Fitting a nanobody to a subunit of DNA polymerase V

A tryptophan on one of the target's strands is the landmark of this site, with a phenylalanine, an arginine and a glutamate nearby. The target is the autoproteolytic subunit of translesion error-prone DNA polymerase V from the Cyanobacteriota/Melainabacteria group, and the binder is a 122-residue nanobody. All structures and binding effects here are computed, and none has been measured.

Target sequence: MEESNRIPKHEIGAQTSAGFPSPADDHLQLPLDLNELLIKNHPATFFLRVKGTAMEASGIHDGDILIVDRSVTASNGKVVVAAVDGDLVVRHFQKQSGEVKLVADDASAPISLNNNDSAEIWGVATSVVHQL

Starting nanobody: QVQLVESGGGLVQAGASLRLSCAASGSISDRAFQIFGWYRQAPGKQRELVAAILLAIEQTNYADSVKGRFTISRDRAKNMVYLQMNSLKPEDTAVYYCNFDRYLRGTESESWGQGTQVTVSS

Co-folded model of the target and the binder:
Amino acid sequence: MEESNRIPKHEIGAQTSAGFPSPADDHLQLPLDLNELLIKNHPATFFLRVKGTAMEASGIHDGDILIVDRSVTASNGKVVVAAVDGDLVVRHFQKQSGEVKLVADDASAPISLNNNDSAEIWGVATSVVHQL
Amino acid sequence: QVQLVESGGGLVQAGASLRLSCAASGSISDRAFQIFGWYRQAPGKQRELVAAILLAIEQTNYADSVKGRFTISRDRAKNMVYLQMNSLKPEDTAVYYCNFDRYLRGTESESWGQGTQVTVSS
């Protein structure tokens, strides 16, 4: 007559400790300050409006705000802003076999930096802000 | 080549204002993405960027320690860059340097002034 040996179906209140965070652990979102999050060197950081679609496959769209830190050194895999003939362009920084090229996502020709007096890294893009 | 000459430094009391000037001579293009900056170096400290202006779009940036108190500005016709320093604190005591970066390759991309001393007494 030990029908009480059944597993109680209402042990919801017992809650397995492994599977249920407390309300105090629901990760209350600390207030975010985007300046603290996205900007490490305020006097060296500039906001530039993106024009064109050369980097669209990388999630950088026309009209986006690009956060550019001029204190960061360009290296392989970075997105950079380069001054080319007095205009700024946004490109991938690629270094291979001692040769540095700036490459777009579209069919735009790569820009070689080796022995090229008309092109220079202006800054490293660290974030993009895409407004919906 | 651009030569830079700073002026306007001095000894002031805390809470006072000063205006630093930087006279630039030489060829400067507003269409290039070139930057004027004000740096400072206190005794025993590293030189730090205090304020900058990107010439093409006149975007201005400031170190957190001076934001709201200092203003960088430019007079294009006179080739002058200014640093208006309000509500000065003893912590602002330093030699202030004007800098111009042309974004050219090599060591000749930057020009520096000789520096002007700012001393803020309490």

Numbering is sequential along each chain, without an antibody scheme. Each step mutates the running best, initially the starting nanobody, within its binding loops, CDR1 to CDR3.

Problem 1. Binder Arg31 in CDR1 grazes target Gly86, while Leu54 in CDR2 rests against target Phe46 and Trp122. Would you expect Arg31 to Lys with Leu54 to Trp to destabilise the complex?

Solution. Yes, the complex is predicted to be destabilised, and no reliable pose emerges. Tryptophan may be too bulky beside two aromatic rings, though the mutations are not separated.

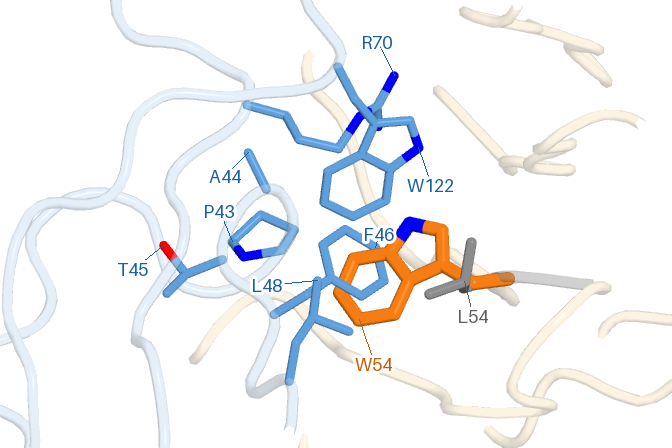
Leu54 to Trp near target Phe46 and Trp122, with the old side chain gray, the new one orange and target residues blue. Dashes in these pictures mark polar contacts in a single prediction; the text counts only contacts that most of the models share.

Problem 2. In CDR3, Tyr103 hydrogen-bonds to target Arg70 and lies against it, Glu120 and Trp122. Binder Arg105 bonds to the backbone of target Leu113 and, through its own backbone, to Glu120. Any binding penalty from Tyr103 to Glu with Arg105 to Met?

Solution. Yes, a predicted penalty. The variant cannot be placed with confidence. Losing either the ring or the side-chain hydrogen bonds could be responsible.

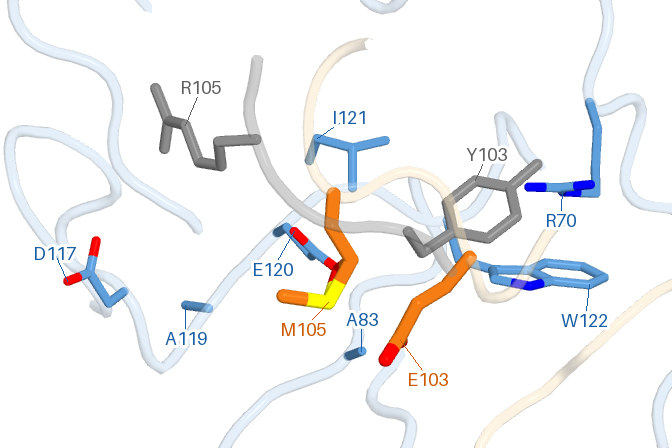
Tyr103 to Glu and Arg105 to Met, with target Arg70, Glu120 and Trp122.

Problem 3. Glu108 in CDR3 has no lasting contact with the target. Is Glu108 to Leu bad news for binding?

Solution. Yes, predicted binding suffers. The pose becomes uncertain, and the contacts do not explain why.

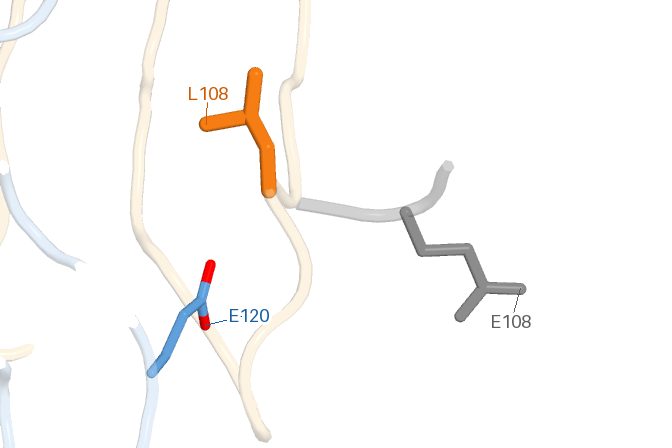
Glu108 to Leu, with target Glu120.

Problem 4. Ala56 in CDR2 makes no steady contact, and the backbone of binder Leu104 hydrogen-bonds to target Glu120. Pick the word for binding after Ala56 to Lys with Leu104 to Val: stronger or weaker?

Solution. Stronger, by prediction, and both mutations enter the running best. Lys56 finds no regular partner and Val104 only brushes Glu120, so the contacts leave the gain unexplained.

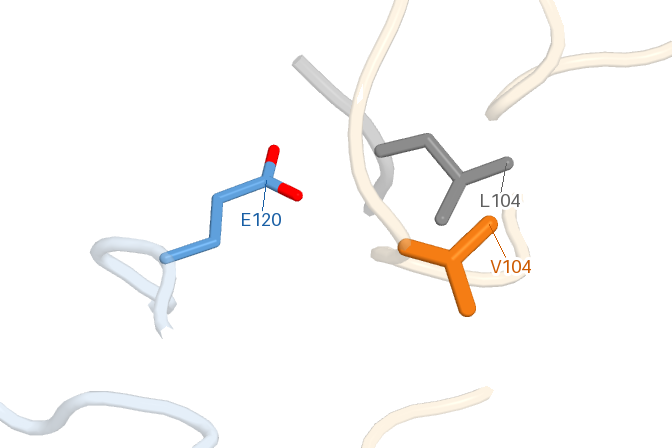
Leu104 to Val, with target Glu120.

Problem 5. Binder Tyr103 still hydrogen-bonds to target Arg70 and leans on Arg70 and Trp122. How would you summarise the consequence of Tyr103 to Leu?

Solution. Reduced binding is predicted, with no dependable pose. Leucine is hydrophobic but lacks the flat ring and hydroxyl, suggesting that one or both matter here.

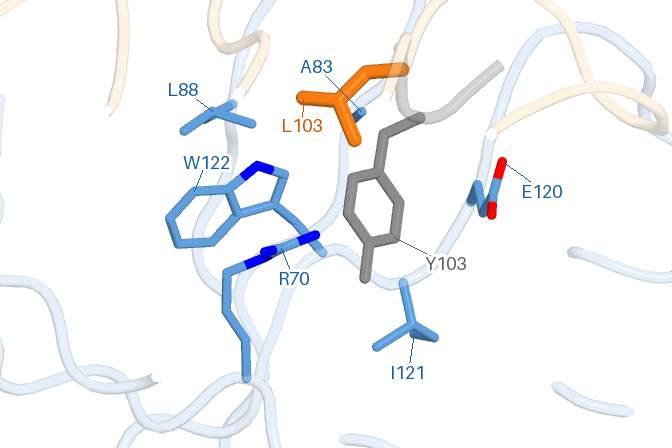
Tyr103 to Leu, with target Arg70 and Trp122.

Problem 6. Binder Arg31 lightly touches target Asp85 and Gly86. Would you expect Arg31 to Ser to destabilise the complex?

Solution. No, modelled stability stays about the same, and the running best keeps arginine. Serine makes no steady contact, so those glancing touches probably contribute little.

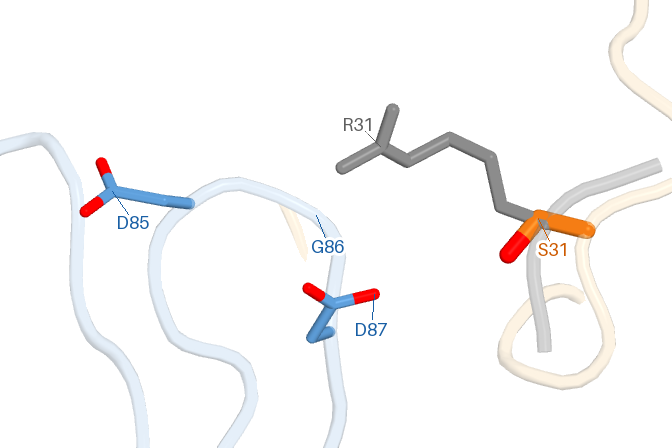
Arg31 to Ser, with target Asp85, Gly86 and Asp87.

Problem 7. Binder Leu54 sits against target Phe46 and Trp122. Any binding penalty from Leu54 to Gly?

Solution. Yes, a computed penalty, and the pose is unresolved. Glycine probably leaves the aromatic patch uncovered and may also loosen CDR2.

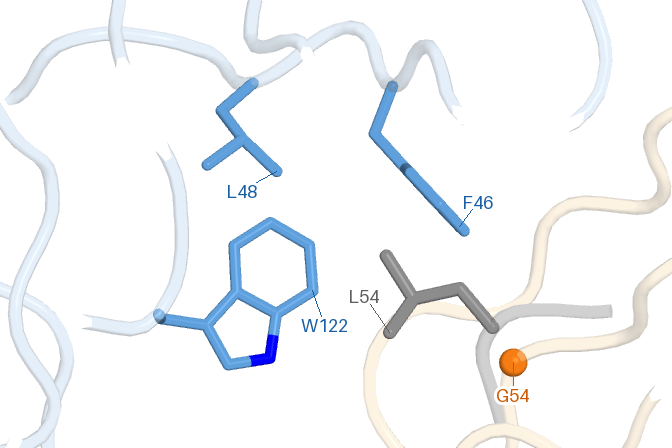
Leu54 to Gly, with target Phe46, Leu48 and Trp122.

Problem 8. Binder Leu54 and Tyr103 both touch target Trp122, and also meet Phe46 and Arg70 respectively. Is Leu54 to Asp with Tyr103 to Leu bad news for binding?

Solution. Yes, predicted binding suffers badly, with no trustworthy pose. The loss exceeds that from Tyr103 to Leu alone, suggesting an added cost for putting a charge against the hydrophobic patch.

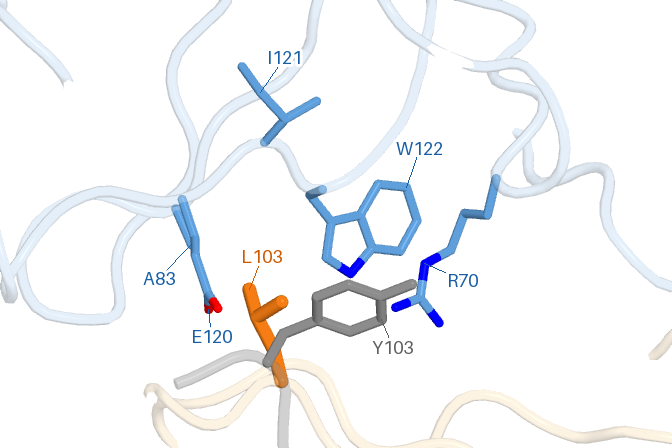
Tyr103 to Leu, with target Arg70, Glu120 and Trp122.

Problem 9. Neither Thr107 nor Glu108 in CDR3 holds a steady target contact. With Thr107 to Lys and Glu108 to Leu, is binding stronger or weaker?

Solution. Much stronger in the model, and both mutations are carried forward. Lys107 hydrogen-bonds to the backbones of target Asp117's neighbour Asn116 and of Ala119, and lies against Asp117 and Glu120. The backbones of binder Leu108 and Gly106 now bond to Glu120, while binder Arg105 loses its packing against Asp117.

CDR3 seems to settle along the target strand, where lysine suits the acidic surroundings. Since Glu108 to Leu alone is unfavourable in step 3, the gain probably needs Lys107, although the background has also changed.

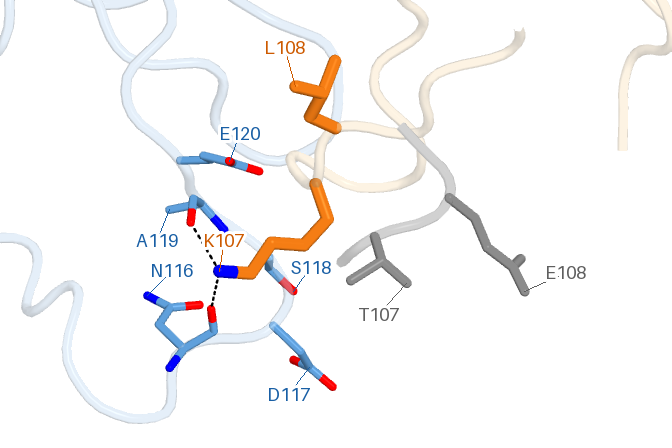
Thr107 to Lys and Glu108 to Leu, with target Asn116, Asp117, Ala119 and Glu120.

Problem 10. Binder Gly106 shares a backbone-to-backbone hydrogen bond with target Glu120. How would you summarise the consequence of Gly106 to Glu?

Solution. Sharply reduced binding is predicted, and no reliable pose remains. Such a close approach may leave no room for a side chain, or may need glycine's flexibility.

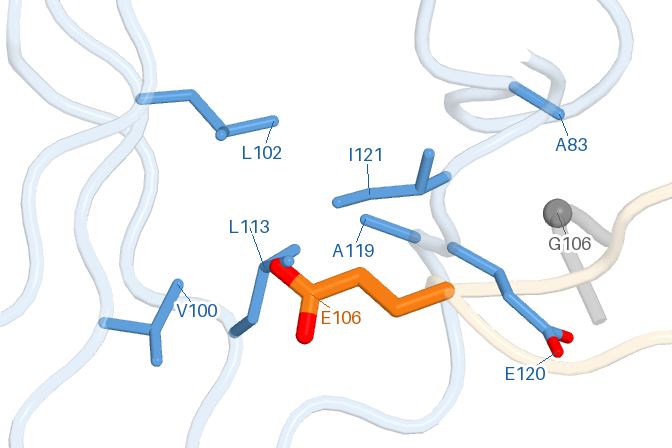
Gly106 to Glu, with target Leu113, Ala119, Glu120 and Ile121.

Problem 11. Asp101 in CDR3 forms a salt bridge with target Arg70. Would you expect Asp101 to Asn to destabilise the complex?

Solution. Yes, a large destabilisation is predicted. Asn101 hardly reaches Arg70, and binder Phe33 loses its backbone hydrogen bond to target Trp122, though binder Tyr103 gains contact with Glu120. Asparagine is nearly the same shape as aspartate, so the missing charge is the likely cause.

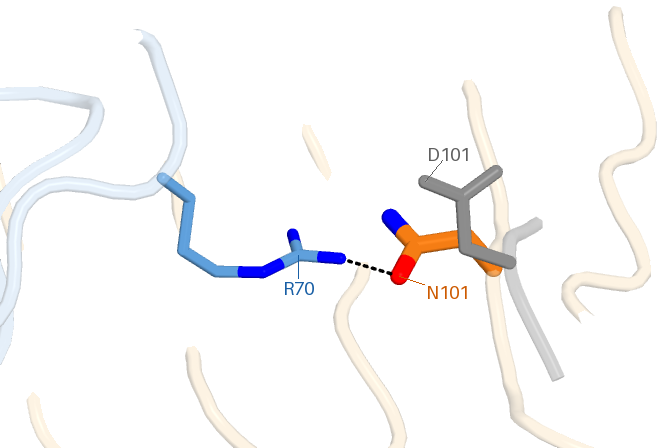
Asp101 to Asn, with target Arg70.

Problem 12. Ser29 in CDR1 has no regular partner on the target. Any binding penalty from Ser29 to Asp?

Solution. None; it is a predicted bonus, and Asp29 joins the running best. It makes no steady contact itself, but binder Phe33 now meets target Leu48, and binder Gly106 gains a backbone bond with target Asp85. Binder Asn61 loses its bond to the backbone of target Pro43. The benefit may be indirect, through a shift in the loops.

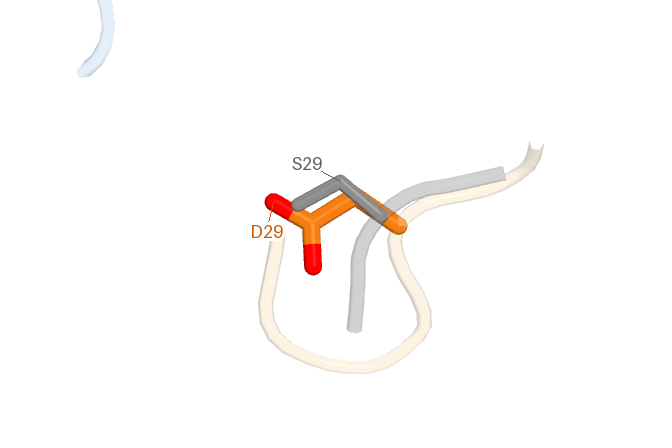
Ser29 to Asp, with no target residue close enough to draw.

Problem 13. Binder Arg31 now has no lasting target contact. Is Arg31 to Ile bad news for binding?

Solution. Yes, modelled binding suffers. Ile31 also lacks a partner. Binder Phe33 trades target Leu48 for Ala83, Gly86 and Asp87, and binder Leu54 loses Trp122. The branched side chain may reshape CDR1 and disturb nearby packing.

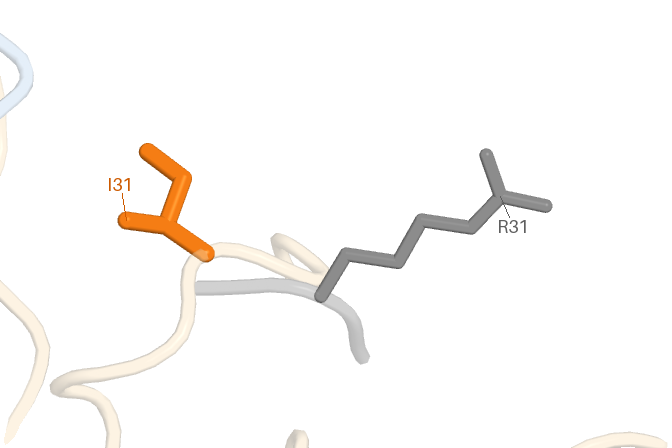
Arg31 to Ile, with no target residue in range.

Problem 14. Neither Arg31 nor Gln34 in CDR1 steadily touches the target. Which word fits binding after Arg31 to Ile with Gln34 to Asp: stronger or weaker?

Solution. Neither; predicted binding is about equal, and the running best stands. Neither new residue engages the target, while binder Phe33 exchanges packing against Leu48 for Trp122. Asp34 appears to offset the cost of Ile31 indirectly.

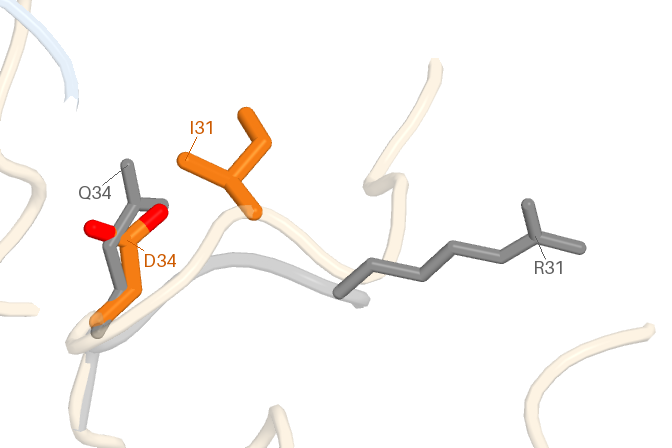
Arg31 to Ile and Gln34 to Asp, with no target residue in range.

Problem 15. Binder Asp101 still pairs its charge with target Arg70. How would you summarise the consequence of Asp101 to Gln?

Solution. Reduced binding is expected. Gln101 hydrogen-bonds to Arg70, and binder Tyr103 gains contact with Glu120. However, binder Phe33 loses Leu48 and its backbone bond to Trp122, and binder Gly106 loses its bond to Asp85. Again, a neutral amide seems a poor substitute for the charge.

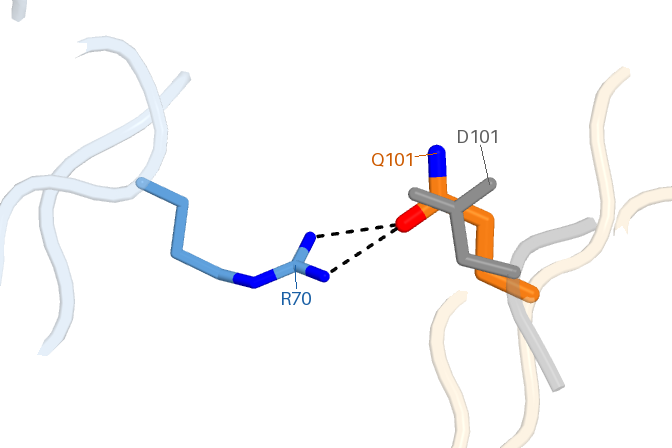
Asp101 to Gln, with target Arg70.

Problem 16. Arg31 in CDR1 and Glu58 in CDR2 both lack steady target contacts. Would you expect Arg31 to Ile with Glu58 to Gly to destabilise the complex?

Solution. Yes, the modelled complex is destabilised. Neither new residue finds a partner, and target Trp122 gains packing from binder Phe33 but loses it from Leu54. Ile31 alone gives a similar outcome, so Gly58 may add little.

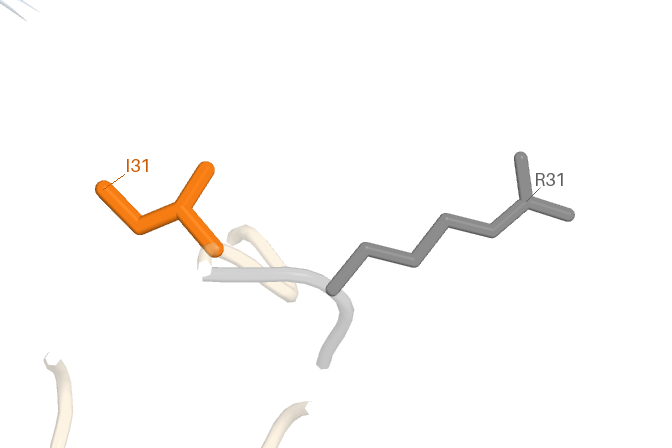
Arg31 to Ile, with no target residue near enough to show.

The best design overall carries Ser29 to Asp, Ala56 to Lys, Leu104 to Val, Thr107 to Lys and Glu108 to Leu. It is predicted to bind far better than the start, with a confidently modelled interface.

Final nanobody: QVQLVESGGGLVQAGASLRLSCAASGSIDDRAFQIFGWYRQAPGKQRELVAAILLKIEQTNYADSVKGRFTISRDRAKNMVYLQMNSLKPEDTAVYYCNFDRYVRGKLSESWGQGTQVTVSS

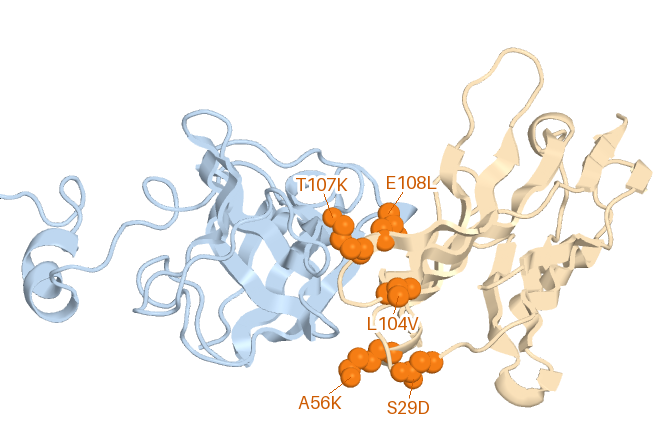
The final complex, with the target pale blue, the binder pale orange and side chains that differ from the start as orange spheres.

The predictions favour hydrophobic cover for target Phe46 and Trp122, supplied by binder Ile35 and a medium-sized Leu54, with binder Phe33 against target Leu48 and Leu88. Binder Gln59 and Asn61 add hydrogen bonds to the target backbone. Target Arg70 is best served by a negative charge at binder position 101 and a tyrosine at 103. Near target Glu120, the favoured arrangement is glycine at 106 followed by Lys107 and Leu108 together.

The predictions argue against neutral amides at 101, glutamate at 106, losing the tyrosine at 103, and glycine or aspartate at 54, perhaps tryptophan too. They also discourage Ile31 or Leu108 introduced alone, showing that positions without steady contacts can still matter.